# Reshaping a minibinder for Protein BUD31 homolog

A tryptophan, with its broad ring and hydrogen-bonding nitrogen, sits on a helix in the binding site of Protein BUD31 homolog. Around it lie leucine, isoleucine and phenylalanine side chains, bordered by charged residues. Our starting design is a helical minibinder of 64 residues that meets this surface with its first two helices.

Target sequence: MPKVRRSRKPPPEGWELIEPTLDELDQKMREAETEPHEGKRKVEALWPIFKIHHQKSRYIFDLFYRRKAISRELYEYCLKEGIADKNLIAKWKKQGYENLCCLRCIQTRDTNFGTNCICRVPKSKLEEGRIVECVHCGCRGCSG

Starting binder sequence: PSSREIMKKRMKEVIEEFAEELDSADEEGRERLREDLEILKQFVEAFGDEELLEAVEDLMERLQ

Predicted starting complex, target first:
Amino acid sequence: MPKVRRSRKPPPEGWELIEPTLDELDQKMREAETEPHEGKRKVEALWPIFKIHHQKSRYIFDLFYRRKAISRELYEYCLKEGIADKNLIAKWKKQGYENLCCLRCIQTRDTNFGTNCICRVPKSKLEEGRIVECVHCGCRGCSG
Amino acid sequence: PSSREIMKKRMKEVIEEFAEELDSADEEGRERLREDLEILKQFVEAFGDEELLEAVEDLMERLQ
Repeated sequence: MPKVRRSRKPPPEGWELIEPTLDELDQKMREAETEPHEGKRKVEALWPIFKIHHQKSRYIFDLFYRRKAISRELYEYCLKEGIADKNLIAKWKKQGYENLCCLRCIQTRDTNFGTNCICRVPKSKLEEGRIVECVHCGCRGCSG
Repeated sequence: PSSREIMKKRMKEVIEEFAEELDSADEEGRERLREDLEILKQFVEAFGDEELLEAVEDLMERLQ
């Protein structure tokens, strides 16, 4: 049964400080829903939506781990409510994955010869002017 | 509507587009759909909705 959302228990302290940014990203997601994807693969229609999802997750990650600006309680609330992606954040804590765009880019079973996605190649290893684009989420490079 | 509702609606629309294309796909088209459905499954898994995941897995089963 779908759950009716209403004012349950209040969000943890500090929610009002991050809500405007989250609302702005949610508005961008609503705008992206109506963007055309003509002439593109069907999955590319999802790239803008998931880019914003990544941005929301990055915002929460930076606030908690980098800036230490939110409590653990608020951070965990964001994970439980699906505001931030717990699995992606877990990878960002590992050396070399600090900027990972999505989990598929490191699943070698989905690439020829068991290699990571092209978006994982450092720009210093690419020809000058070469533009890379993640086949899974449209990221322009996330090695790190 | 909330951002999760928007994401779910968009993913449902894409799943439906896959289902419609599968009904008329030849073998070459089925191969491309299989590849793209693996990508769609990744999006749905990251989103965390059981209804959508079941829908994607049903489509993948039709392509086996």

All structures and effects on binding here are computed estimates, and none has been measured. Each variant is compared with the baseline, the best design up to that point. Substitutions are always in the binder.

## Methionine 7 to threonine

With methionine 7 changed to threonine, predicted binding is preserved. On the first helix, Met7 lies against the target's Met29, Ile49 and His53, whereas the shorter threonine reaches only Ile49. The lost contacts apparently count for little in this setting. With nothing gained, the starting design remains the baseline.

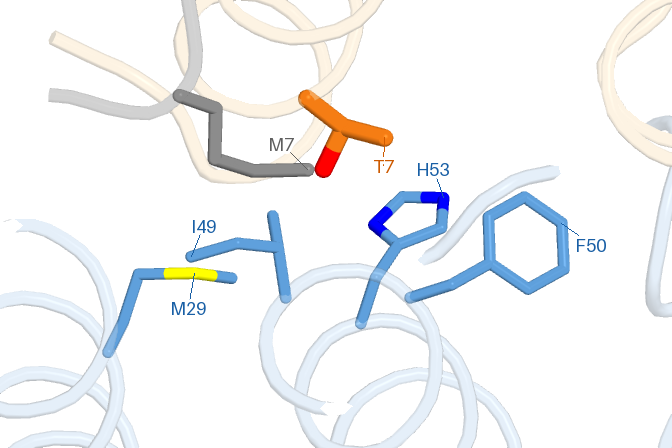
Methionine 7 (gray) to threonine (orange), with target Met29, Ile49, Phe50 and His53 in blue. Here and below, any dashes link polar atoms that lie close in one sampled model; a bond that most other predictions lack is treated as absent in the text.

## Serine 3 to alanine, isoleucine 6 to arginine, leucine 40 to phenylalanine, phenylalanine 43 to leucine

Placed together in the baseline, these substitutions seem unfavorable to predicted binding. Beforehand, Ser3 hydrogen-bonds to target Asp26 and Lys56, and Ile6 rests on target Met29, Arg30 and Glu33. On the second helix, Phe43 covers target Leu46 and Phe50, while Leu40 only grazes the surface.

The variant cannot be placed reliably, so its contacts are unknown. Losing a hydroxyl and an aromatic ring could both matter, but no single substitution can be blamed. None is kept.

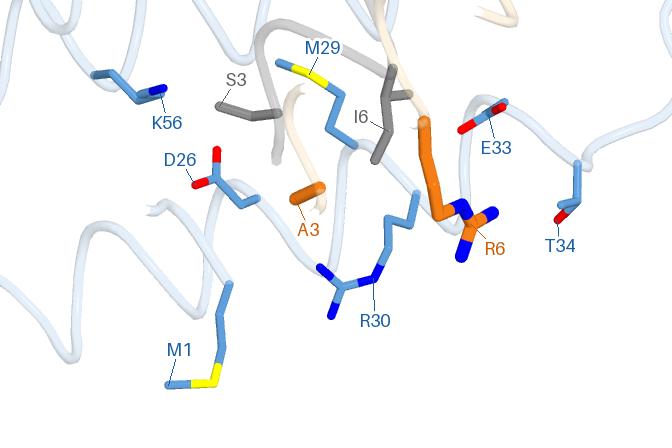
Isoleucine 6 to arginine and serine 3 to alanine, near target Asp26, Met29, Arg30, Glu33 and Lys56.

## Isoleucine 39 to glutamate

Once isoleucine 39 becomes glutamate, the binder is predicted to hold the target far more tightly. Ile39, on the second helix, leans on target Val43 and His136. Glutamate keeps the Val43 contact, forms salt bridges with target Arg41 and Arg104, and accepts a hydrogen bond from the site's tryptophan, Trp47.

The likely lesson is that a hydrophobic residue can pack reasonably well while leaving nearby polar partners unused. A carboxylate suits these donors and positive charges. Although binder Ile6 loses touch with target Arg30, this variant becomes the baseline.

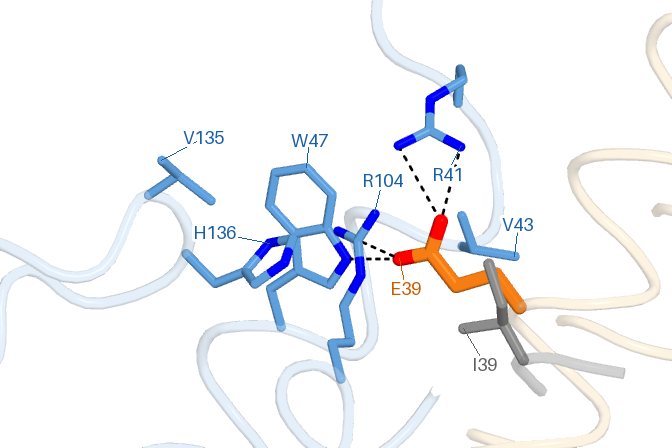
Isoleucine 39 to glutamate, among target Arg41, Val43, Trp47, Arg104 and His136.

## Isoleucine 6 to histidine, methionine 7 to valine, glutamate 39 to tryptophan, phenylalanine 43 to valine

I read this combination as a large loss for predicted binding. No dependable arrangement of the complex emerges, so we can reason only from what is removed. Tryptophan cannot reproduce the salt bridges of Glu39, and valine has much less surface than Phe43 to offer target Leu46, Trp47 and Phe50. The packing residues Ile6 and Met7 change as well, so the causes remain entangled. The baseline stands.

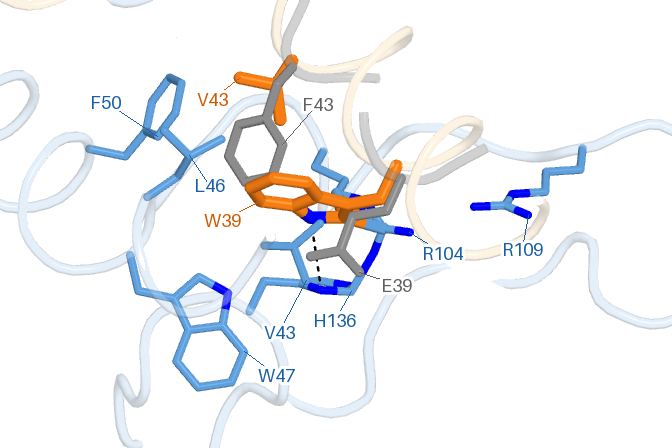
Glutamate 39 to tryptophan and phenylalanine 43 to valine, with target Leu46, Trp47, Phe50 and Arg104.

## Glutamine 42 to glycine

For glutamine 42 to glycine, the computed verdict on binding is neutral. In this baseline, Gln42 on the second helix hydrogen-bonds to target Asp110, while glycine merely brushes target Arg104, Gln107 and Arg109. The bond appears dispensable, perhaps because water can satisfy the same groups. Gln42 stays.

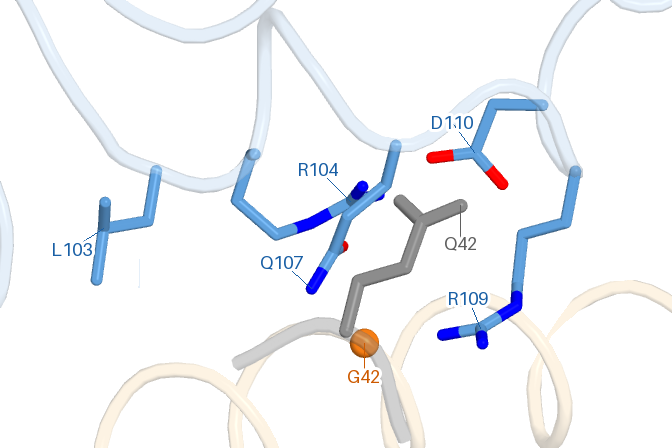
Glutamine 42 to glycine, beside target Arg104, Gln107, Arg109 and Asp110.

## Aspartate 36 to glutamine

Change aspartate 36 to glutamine, and predicted binding diminishes. Asp36, on the second helix, forms a salt bridge with Arg41 in a target loop. Glutamine still touches that arginine and hydrogen-bonds to the backbone of target Lys42, while binder Arg10 and Glu17 gain hydrogen bonds to target His37. These additions apparently fail to make up for the missing charge pair, and Asp36 is retained.

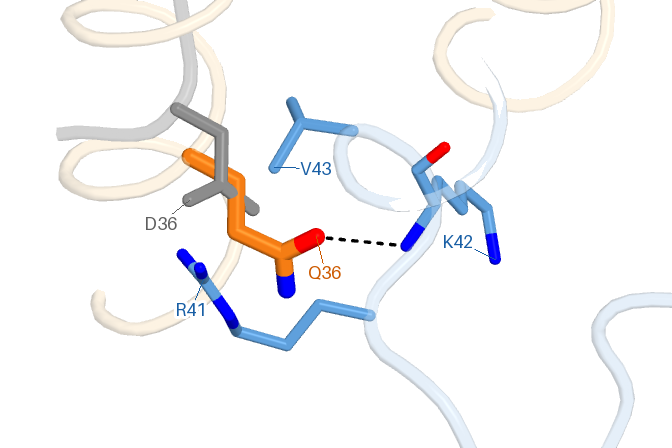
Aspartate 36 to glutamine, next to target Arg41, Lys42 and Val43.

## Arginine 4 to serine, glutamate 21 to aspartate, glutamine 42 to asparagine, alanine 46 to tryptophan

This set appears to work against binding in the modelled complex. Ser4 gives up a marginal contact, Asp21 preserves the salt bridge to target Lys42, and Asn42 rests on target Arg104 instead of bonding to Asp110. Where Ala46 touches target Leu103, tryptophan reaches target Phe50 and His53 and hydrogen-bonds to Asp85.

Meanwhile, binder Met7 and Met11 lose target Phe50, and Glu39 loses its bridge to target Arg41. The bulky ring may displace useful contacts, though this variant does not isolate its effect. The set is dropped.

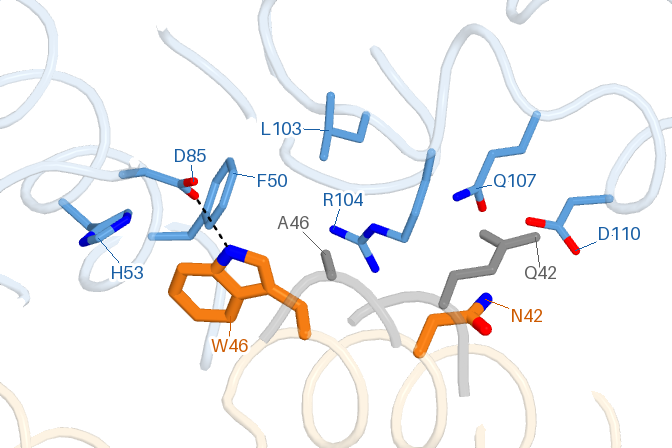
Alanine 46 to tryptophan and glutamine 42 to asparagine, with target Phe50, His53, Asp85, Leu103 and Arg104.

## Aspartate 36 to arginine

Once aspartate 36 becomes arginine, the binder is expected to bind far more loosely. The prediction yields no trustworthy placement, but a positive charge now replaces the partner of target Arg41. The results at this position fit an electrostatic explanation: removing the negative charge hurts, and reversing it hurts more. Asp36 stays.

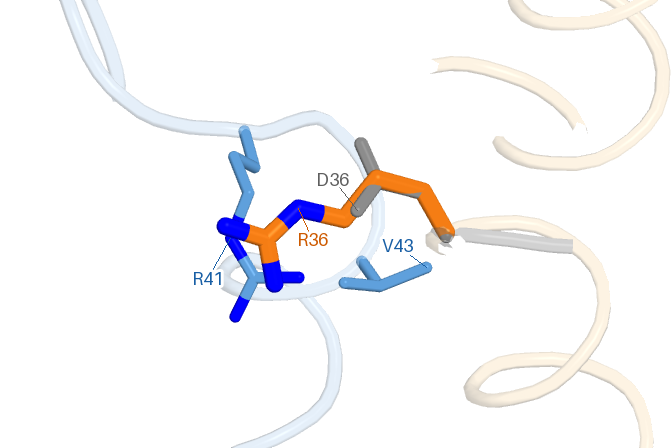
Aspartate 36 to arginine, overlaid on the baseline's pose beside target Arg41 and Val43.

## Arginine 10 to lysine, glutamate 27 to proline, lysine 41 to arginine, methionine 60 to leucine

As I see it, these substitutions together are a gain for predicted binding. On the first helix, Lys10 keeps the contact that arginine makes with target Leu46 and adds a hydrogen bond to the backbone of target Glu33. The binder's new Arg41 lies against target Arg109 despite their like charges, which flat arginine groups can sometimes tolerate.

Positions 27 and 60, on the second and third helices, have no lasting target contact before or after, so any contribution may come through the binder's own fold. The credit belongs to the group, and all four enter the baseline.

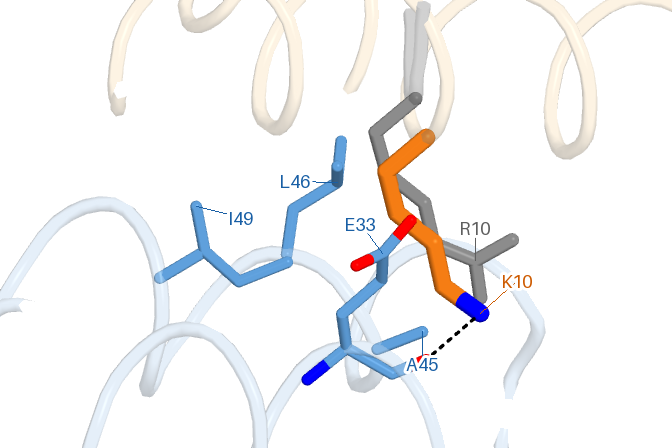
Arginine 10 to lysine, near target Glu33, Ala45, Leu46 and Ile49.

## Lysine 10 to glutamate, phenylalanine 18 to leucine, glutamine 42 to glycine, phenylalanine 43 to tyrosine

Assessed for its predicted effect on binding, this combination comes out neutral. Glu10 brings a negative charge near target Glu33 and loses the backbone bond, and Leu18 keeps target Lys42 but loses Val43. Gly42 trades packing against target Arg104 for a backbone hydrogen bond to Gln107. Tyr43 retains the contacts of phenylalanine and adds a hydrogen bond to target Trp47. Gains and losses may cancel, or each may be small. The baseline is unchanged.

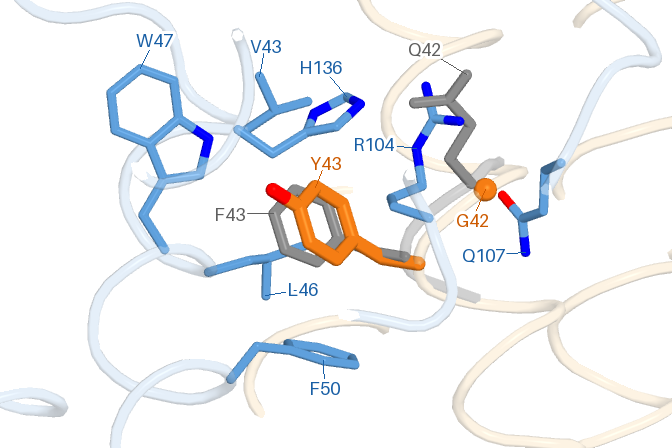
Phenylalanine 43 to tyrosine and glutamine 42 to glycine, with target Leu46, Trp47, Phe50, Arg104 and Gln107.

## Lysine 10 to asparagine, glutamate 17 to serine, glutamine 42 to threonine, phenylalanine 43 to lysine

With these substitutions, predicted binding falls sharply. Ser17 and Thr42 keep their respective contacts with target Lys42 and Arg104, and Asn10 bonds to target Glu33 while shifting from Leu46 to Ile49.

Lys43 still touches target Phe50 and reaches the backbone of His136, but abandons target Leu46, Trp47 and Arg104. Putting a positive charge on a hydrophobic patch bordered by arginine is a plausible cause, although it is not tested alone. Nothing is carried forward.

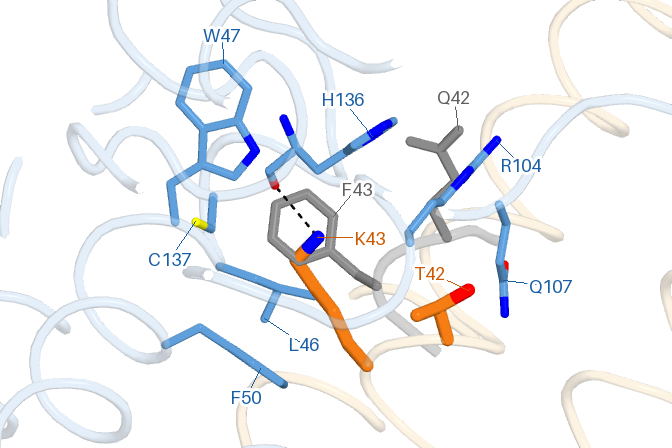
Phenylalanine 43 to lysine and glutamine 42 to threonine, with target Leu46, Trp47, Phe50, Arg104 and His136.

## Alanine 46 to arginine

Alanine 46 to arginine seems unfavorable to computed binding. The small alanine on the second helix only skims target Leu103, Arg104 and Gln107. Arginine extends toward target Phe50, His54 and Leu88 without settling firmly against any of them. It probably brings bulk and charge into the interface with no partner to repay the cost. Ala46 remains.

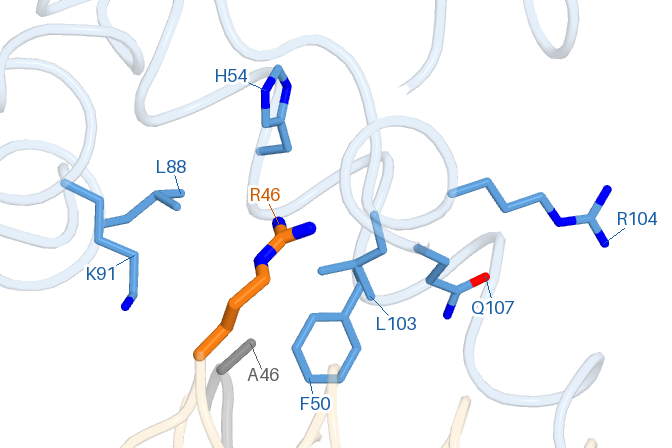
Alanine 46 to arginine, among target Phe50, His54, Leu88 and Leu103.

## Serine 3 to aspartate

With serine 3 changed to aspartate, the binder is predicted to bind more tightly. Near the start of the first helix, Ser3 hydrogen-bonds to target Asp26 and Lys56. Aspartate forms a salt bridge with that lysine and a hydrogen bond to target His53, and binder Phe43 picks up target Val43.

These gains seem to outweigh the like charge of nearby target Asp26, along with the loss of the links from binder Lys9 to target Glu33 and from binder Phe18 to target Val43. Asp3 joins the baseline.

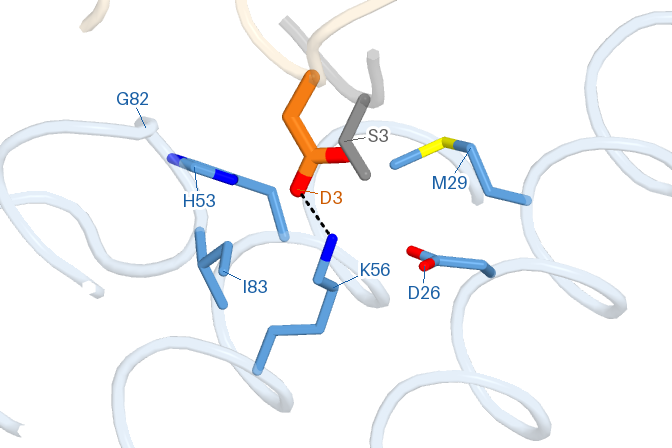
Serine 3 to aspartate, beside target Asp26, Met29, His53 and Lys56.

## Aspartate 3 to tyrosine, valine 14 to asparagine, glutamate 39 to asparagine, glutamine 42 to methionine

I take this set to be a heavy loss for modelled binding. Tyr3 finds packing on target Met29, Ile49 and Phe50 but gives up the Lys56 salt bridge. The shorter, uncharged Asn39 makes no stable target contact. Asn14 leaves target Leu46 and bonds to the backbone of Lys42, while Met42 stays against target Arg104.

Removing both acidic residues probably explains much of the decline, since each improves the prediction when introduced alone. The baseline keeps them.

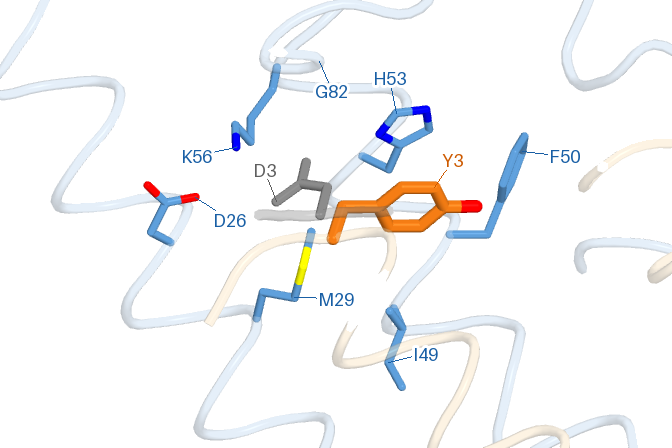
Aspartate 3 to tyrosine, with target Met29, Ile49, Phe50, His53 and Lys56.

## Lysine 9 to arginine

The call on lysine 9 to arginine is neutral for predicted binding. Lys9, on the first helix, has no persistent target contact in this baseline. Arginine restores a salt bridge to target Glu33, while binder Phe47 loses target Phe50. A new salt bridge evidently does not guarantee an improvement, and Lys9 stays.

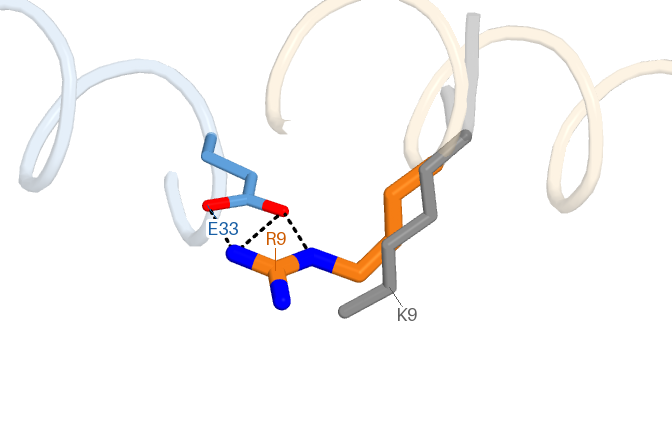
Lysine 9 to arginine, opposite target Glu33.

## Glutamine 42 to glycine in the updated baseline

Change glutamine 42 to glycine in this background, and predicted binding is again preserved. Here Gln42 touches and hydrogen-bonds to target Arg104, and its backbone bonds to target Gln107. Glycine keeps only the backbone bond, and binder Asp36 loses its packing against target Arg41. The glutamine side chain again looks optional, but the baseline is left as it is.

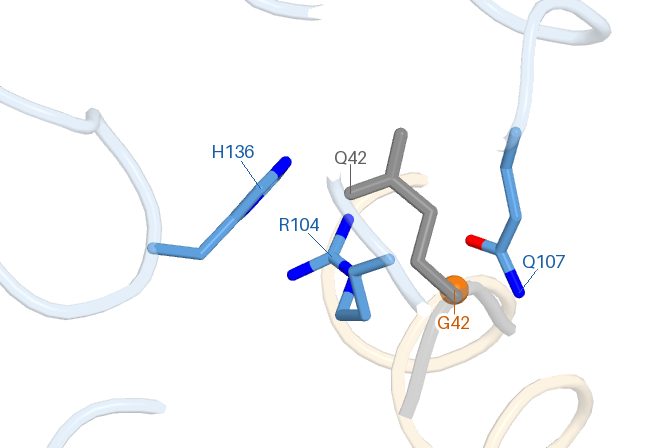
Glutamine 42 to glycine, near target Arg104, Gln107 and His136.

## What the target wants from a binder

The best design overall carries serine 3 to aspartate, arginine 10 to lysine, glutamate 27 to proline, isoleucine 39 to glutamate, lysine 41 to arginine and methionine 60 to leucine. Its interface is modelled with confidence, and it is predicted to bind far better than the starting design.

Final binder sequence: PSDREIMKKKMKEVIEEFAEELDSADPEGRERLREDLEELRQFVEAFGDEELLEAVEDLLERLQ

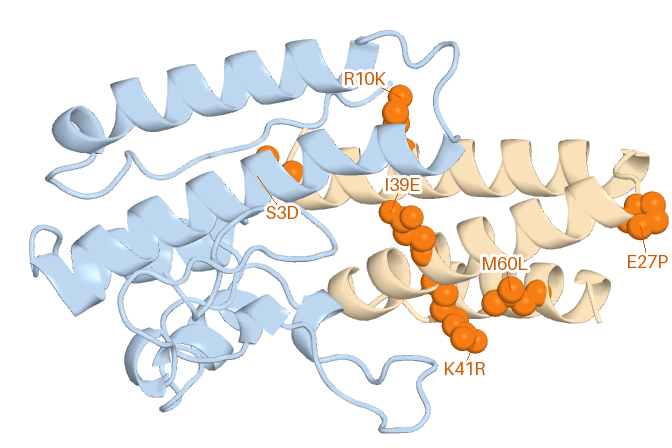
The whole final complex, with the target pale blue, the binder pale orange and the substituted side chains as orange spheres.

The predictions favor well-placed acidic side chains around a hydrophobic center. Binder Glu39 brings the largest gain, engaging target Arg41, Arg104 and Trp47. Binder Asp36 also pairs with target Arg41, and binder Asp3 with target Lys56.

In the center, they favor an aromatic ring at binder position 43, over target Leu46, Trp47 and Phe50, although the evidence comes from combined substitutions. Binder Met7, Met11, Val14 and Phe47 extend the hydrophobic contact, and a small residue seems to suit position 46. Binder positions 7, 9 and 42 each tolerate the single substitution tried there.

They disfavor removing or reversing the charge at binder position 36, giving up the carboxylate at 39 and adding bulk at 46. Every variant without an aromatic ring at 43 also fares worse.